A lysine on a loop of GrdX, a protein from Proteinivoraceae, offers a binder both a positive charge and a long hydrocarbon stem. Nearby, a helix presents a largely hydrophobic face. Our 83-residue minibinder covers both with a four-stranded sheet.

The target: MLVITNNCMVEEHCYNRKITIIKVETLMEVLIKGRDLVHKNYNLLNHPLCTSIKPYPNLYKTILLEEGERVDFASVNLIENAIGVAKKFAEREMVALSNDVLKDYQLIDYGVFLETIK

The starting binder: SDDDEEEFFEEPEEVIEEIIEEIIEKLGEGANIRIRVLTYYDDDDIVSHVFIRAFDEDGEKEKIYFTEFVLSNGNILISYFAN

The two are predicted to dock like this:
Amino acid sequence: MLVITNNCMVEEHCYNRKITIIKVETLMEVLIKGRDLVHKNYNLLNHPLCTSIKPYPNLYKTILLEEGERVDFASVNLIENAIGVAKKFAEREMVALSNDVLKDYQLIDYGVFLETIK
Amino acid sequence: SDDDEEEFFEEPEEVIEEIIEEIIEKLGEGANIRIRVLTYYDDDDIVSHVFIRAFDEDGEKEKIYFTEFVLSNGNILISYFAN
Repeated sequence: MLVITNNCMVEEHCYNRKITIIKVETLMEVLIKGRDLVHKNYNLLNHPLCTSIKPYPNLYKTILLEEGERVDFASVNLIENAIGVAKKFAEREMVALSNDVLKDYQLIDYGVFLETIK
Repeated sequence: SDDDEEEFFEEPEEVIEEIIEEIIEKLGEGANIRIRVLTYYDDDDIVSHVFIRAFDEDGEKEKIYFTEFVLSNGNILISYFAN
């Protein structure tokens, strides 16, 4: 199992559990790194839009992958759709979010991650 | 947190009622509940992100919920997460 995230709560959990992780800075970087791996025969273990189809202004994303034997077209479709949604929102000016709101989004992303690996 | 079933809701208040019922079932009637709602426009759509954190009376157990409501062309799309 390989994790790609920009969420420090997920990063800390992966270090403590010796889970392989790629830490990046932005939501778009999570998705693009994930797409690169899907084309290298990794399969998505989670839906990148599972909690929200309108993710603005959420800045946090965690995806999970496992190595497969061939390109998984279902994973290609999921990651390309997620990138399309993210591009739409990356064009908007970001509103300033309070630390409490940022924490709420991090907590939900972390909670979804924990349920996925359960 | 053990909910493997897809739940289908027609109205946002039904989703919130189900969350409150689960909180009472899991944490008790004395549960402390905090709700945050963020609402914004995406083109012609109205989008709400709802965060619900609940603690049992002693603060020992916590439940976290998230739901998104998208009002689009007179329809409401709902996504839901429970911890």

That lysine is the target's Lys54, met by the binder's Asp42, Asp45 and Glu68. Every structure and binding change here is computed, with none measured. Each design makes substitutions in the baseline, the best binder so far.

Q: Would a design with glutamine in place of Arg53 and aspartate in place of Tyr65 be predicted to bind less well than the baseline?

A: Yes, far less well. Arg53, on the second strand, rests against target Leu107, while Tyr65, on the third, grazes target Ile108. The design has no reliable pose. Smaller polar side chains may suit this hydrophobic neighbourhood poorly, but neither substitution can be blamed alone.

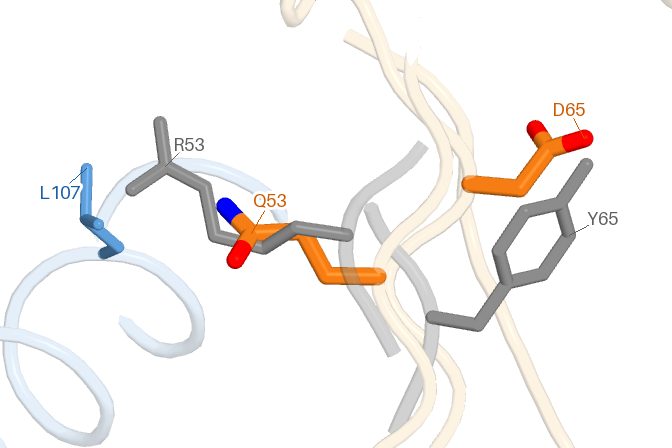
Glutamine for Arg53 and aspartate for Tyr65, laid onto the earlier pose near target Leu107, with old side chains gray, new ones orange and target residues blue. Dashes in these pictures mark polar contacts in a single prediction; the text follows the consensus of the predictions, so the two can differ.

Q: With phenylalanine in place of Tyr40 and valine in place of Thr67, does predicted binding retain, exceed or fall short of the baseline's?

A: It exceeds it. On the first strand, Phe40 gives up tyrosine's hydrogen bonds to the backbone of target Lys54 and Tyr56 but still packs against Tyr56 and Pro57, so those bonds seem dispensable. Position 67 makes no steady target contact either way, though valine generally suits a strand. The credit cannot be divided, and both substitutions enter the baseline.

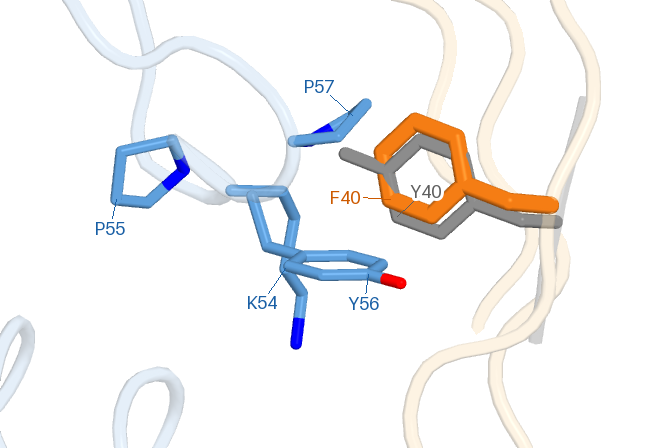
Phenylalanine for Tyr40, beside target Lys54, Pro55, Tyr56 and Pro57.

Q: What is the computed consequence of aspartate in place of Glu17?

A: Essentially unaltered binding. This position in the binder's helix keeps its charge, and neither side chain engages the target. Glu17 stays.

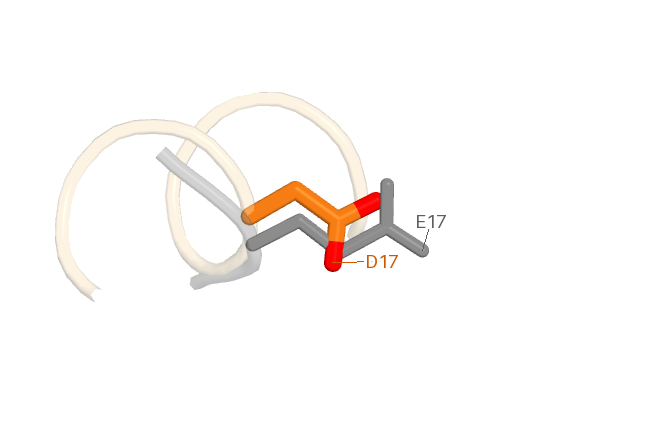
Aspartate for Glu17, with no target residue close enough to draw.

Q: Would proline in place of Tyr41, with leucine in place of Ile64, be expected to weaken binding?

A: Yes. Position 41 keeps its backbone hydrogen bond to target Arg92, and position 64, on the third strand, still touches target Leu107 and Ile108. The binder's Arg36, however, loses its salt bridge to target Asp100. Proline often disturbs strands, but this pair cannot show which substitution is responsible. Neither is kept.

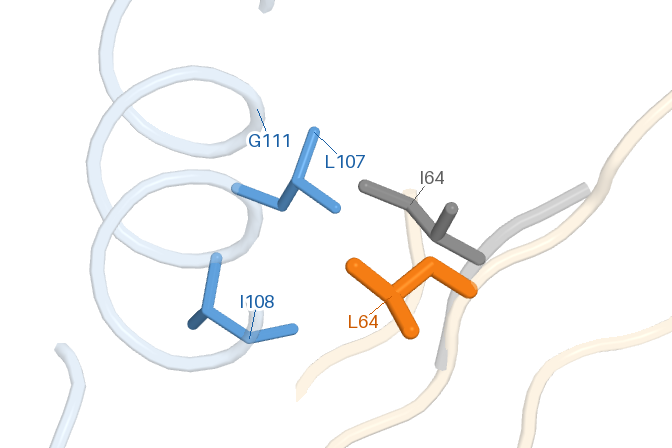
Leucine for Ile64, near target Leu107, Ile108 and Gly111.

Q: Does leucine in place of Ile64, alone, retain, exceed or fall short of the baseline's modelled binding?

A: It falls short, so proline is not needed for a loss. Leucine reaches the same target residues, but Arg36 again leaves target Asp100, and Arg53 loses target Leu107. Isoleucine, branched close to the backbone, may better support the strand and its neighbours, and it stays.

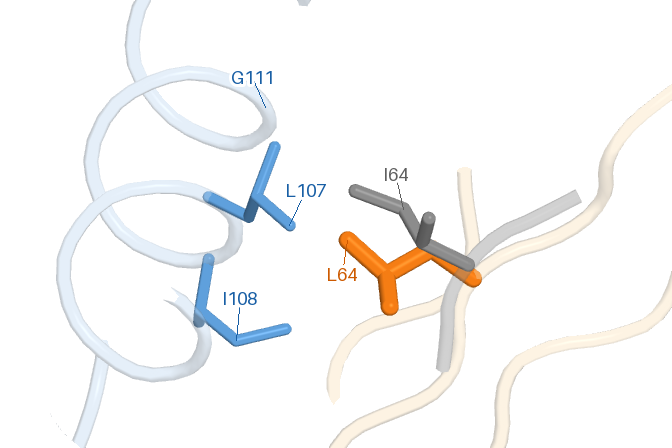
Leucine for Ile64 on its own, facing target Leu107, Ile108 and Gly111.

Q: What does isoleucine in place of Pro12 mean for predicted binding?

A: Enhanced binding. Neither residue makes steady target contact from this spot in the binder's helix. Elsewhere, Arg36 and Leu38 gain packing against target Val101, and Leu77 against target Ile53, while salt bridges to target Asp100 and Lys88 go. Removing proline may steady the helix, though the contacts do not establish a cause. Ile12 joins the baseline.

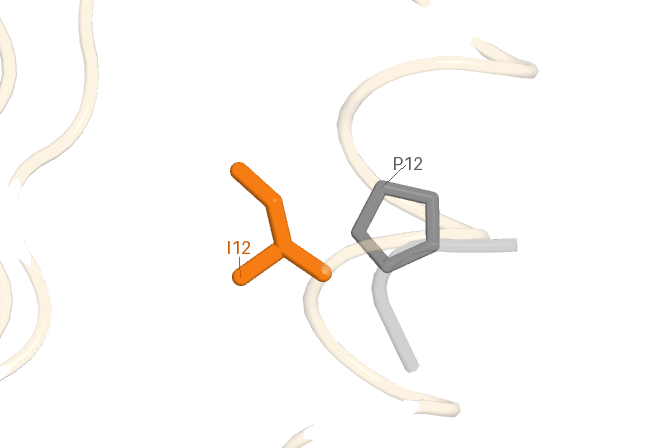
Isoleucine for Pro12, with no target residue within drawing range.

Q: Would leucine in place of Phe81 be predicted to bind the target less well?

A: Yes, by a wide margin. From the fourth strand, Phe81 lies against target Gly111, Val112 and Glu115. Leucine loses that patch and touches target Ser52 instead. Glycine's lack of a side chain leaves room on a helix, which a broad ring probably fills better. Phe81 stays.

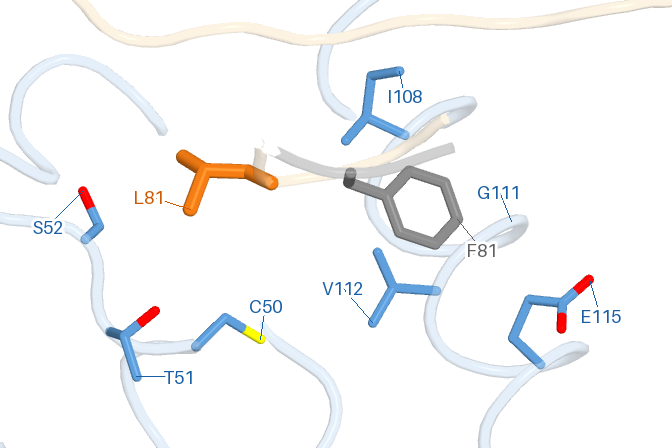
Leucine for Phe81, near target Ser52, Gly111, Val112 and Glu115.

Q: With methionine in place of His49, is the baseline's computed binding retained, exceeded or lowered?

A: Lowered. His49, on the second strand, both packs against target Tyr105 and hydrogen-bonds to it. Methionine only brushes that tyrosine and target Lys54, Tyr56 and Pro57. A flexible, nonpolar chain seems a poor stand-in for the polar ring, so histidine remains.

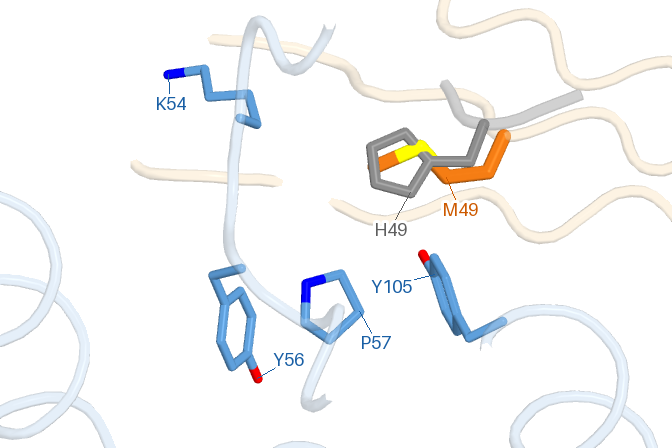
Methionine for His49, among target Lys54, Tyr56, Pro57 and Tyr105.

Q: What is the predicted effect of isoleucine in place of Phe66 together with leucine in place of Phe81?

A: Greatly reduced binding. The rings covering target Ile108 and the Gly111 patch are both gone, and no dependable pose emerges. Leu81 is already very costly alone, so the share due to Ile66, on the third strand, is unknown. Both phenylalanines stay.

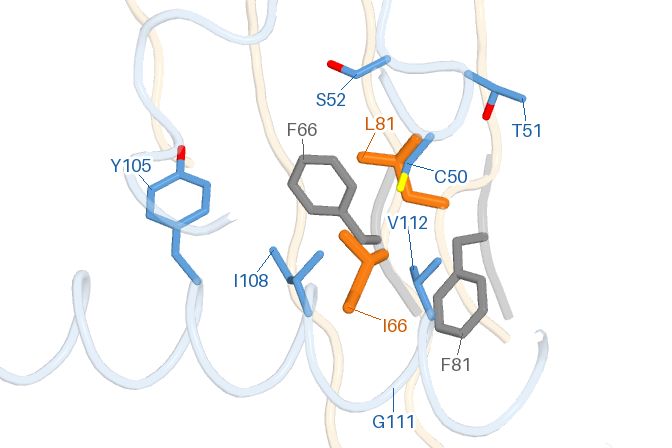
Isoleucine for Phe66 and leucine for Phe81, near target Tyr105, Ile108, Gly111 and Val112.

Q: Would phenylalanine in place of Arg53 be expected to bind less well than the baseline?

A: No, better. Where arginine reaches target Leu107, the ring also lies against Asp104 and Ile108. It plausibly covers this hydrophobic stretch of helix more fully than a slender, charged chain can. Phe53 is carried forward.

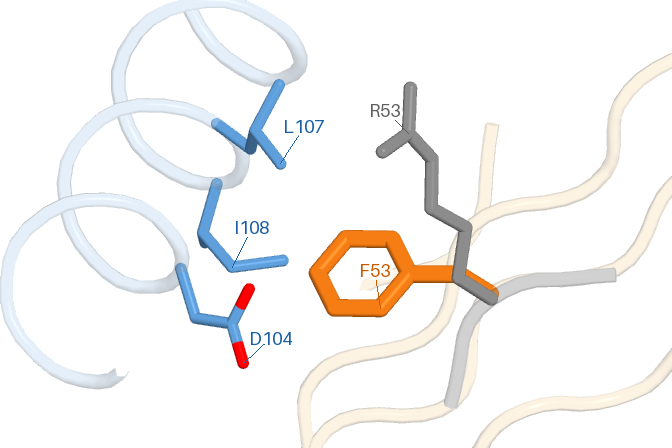
Phenylalanine for Arg53, against target Asp104, Leu107 and Ile108.

Q: Does glutamate in place of Leu38 retain, exceed or fall short of the baseline's predicted binding?

A: It roughly retains it. This first-strand position keeps target Val101 but loses Tyr105, while the binder's Phe40 trades target Tyr56 for Val95 and Leu97. That new packing may offset the loss. The baseline keeps leucine.

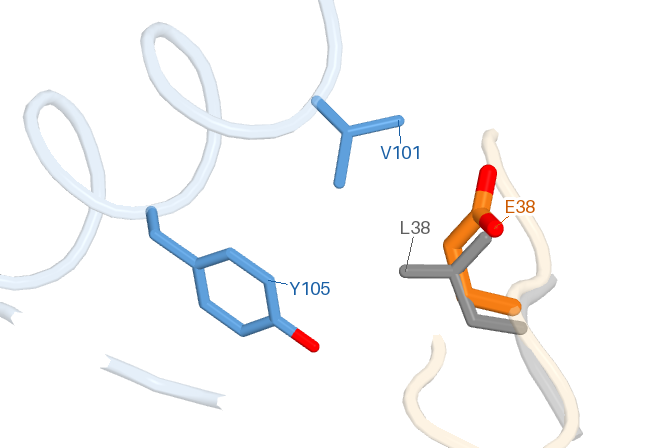
Glutamate for Leu38, near target Val101 and Tyr105.

Q: What follows for modelled binding from isoleucine in place of Phe40 and tyrosine in place of Phe51?

A: A large reduction. In the baseline, Phe40 meets target Tyr56 and Pro57, and Phe51, on the second strand, nestles against target Asp104, Tyr105 and Ile108. The design yields no trustworthy pose, leaving no new contacts to tell the substitutions apart. Both are dropped.

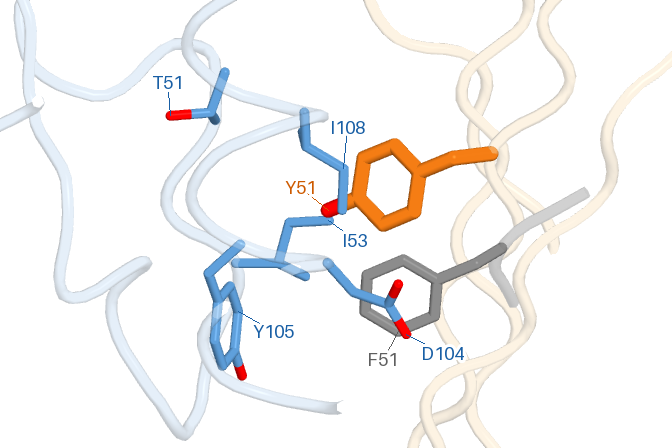
Tyrosine for Phe51, near target Asp104, Tyr105 and Ile108.

Q: Would phenylalanine in place of Tyr65 be predicted to weaken binding?

A: No, it is about the same. Either ring only skims target Ile108, so the hydroxyl appears to matter little, although the binder's Ser79 gains a hydrogen bond to the backbone of target Thr51. Tyr65 stays.

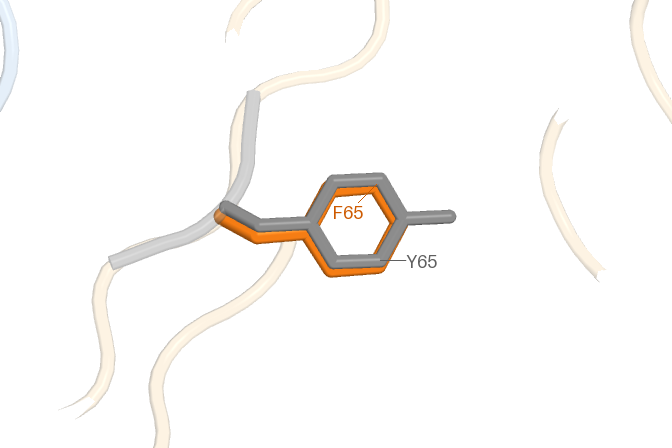
Phenylalanine for Tyr65, with no target residue near enough to show.

Q: Does isoleucine in place of Phe40, alone, retain, exceed or fall short of the baseline's computed binding?

A: It retains it, more or less. Isoleucine loses target Tyr56 but holds Pro57, which apparently suffices. The earlier collapse therefore points to Tyr51, alone or in combination, perhaps because its hydroxyl fits badly in a snug hydrophobic site. The baseline keeps Phe40.

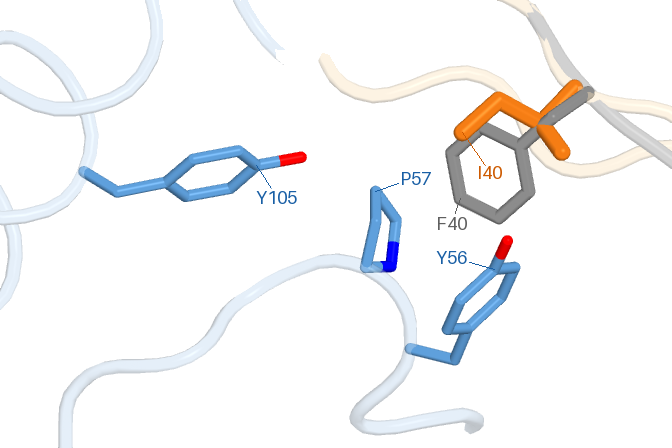
Isoleucine for Phe40, beside target Tyr56, Pro57 and Tyr105.

Q: What is the expected consequence of asparagine in place of Asp2?

A: Much the same binding. The substitution removes a charge at the start of the binder's helix, where neither residue has a steady target contact. Phe40 slips off target Tyr56 at no evident cost. Asp2 stays.

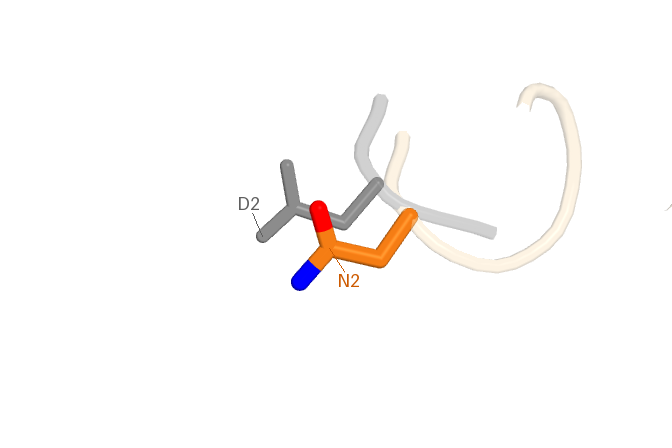
Asparagine for Asp2, with no target residue close enough to appear.

Q: Would tyrosine in place of Asp42 be predicted to bind less well than the baseline?

A: No, about as well. Asp42, on the first strand, forms salt bridges with target Lys54 and Arg92. Tyrosine instead packs against target Tyr56 and Phe89 and hydrogen-bonds to the Tyr56 backbone. The exchange of charge pairing for aromatic contact seems even, and Asp42 stays.

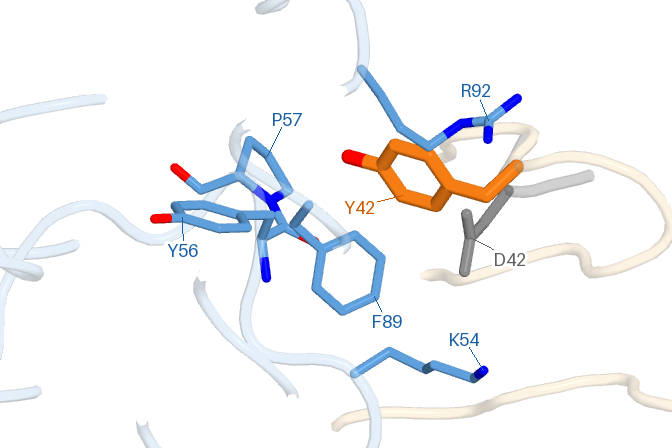
Tyrosine for Asp42, among target Lys54, Tyr56, Phe89 and Arg92.

The best design overall carries Ile12, Phe40, Phe53 and Val67. It has a confidently modelled interface and is predicted to bind far better than the starting binder.

Its sequence: SDDDEEEFFEEIEEVIEEIIEEIIEKLGEGANIRIRVLTFYDDDDIVSHVFIFAFDEDGEKEKIYFVEFVLSNGNILISYFAN

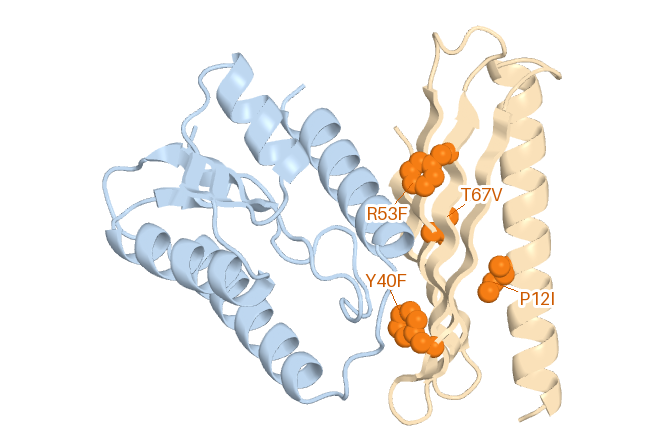
The final complex, target pale blue and binder pale orange, with side chains that differ from the start as orange spheres.

For this target, the predictions favor aromatic cover along its helix: the binder's Phe81 over Gly111 and Val112, and Phe51, Phe53 and Phe66 around Ile108. The evidence is most direct for positions 53 and 81. They also favor histidine at 49 to meet target Tyr105, isoleucine at 64 and, away from the interface, isoleucine over proline at 12.

The binder's Asp42, Asp45 and Glu68 surround target Lys54, while Arg34 and Arg36 pair with target Asp104. There is latitude at binder position 40, where either phenylalanine or isoleucine serves against target Pro57, and at 38 and 42. The predictions count against leucine at 64 or 81, methionine at 49 and, less certainly, tyrosine at 51 or small polar residues at 53 and 65 together.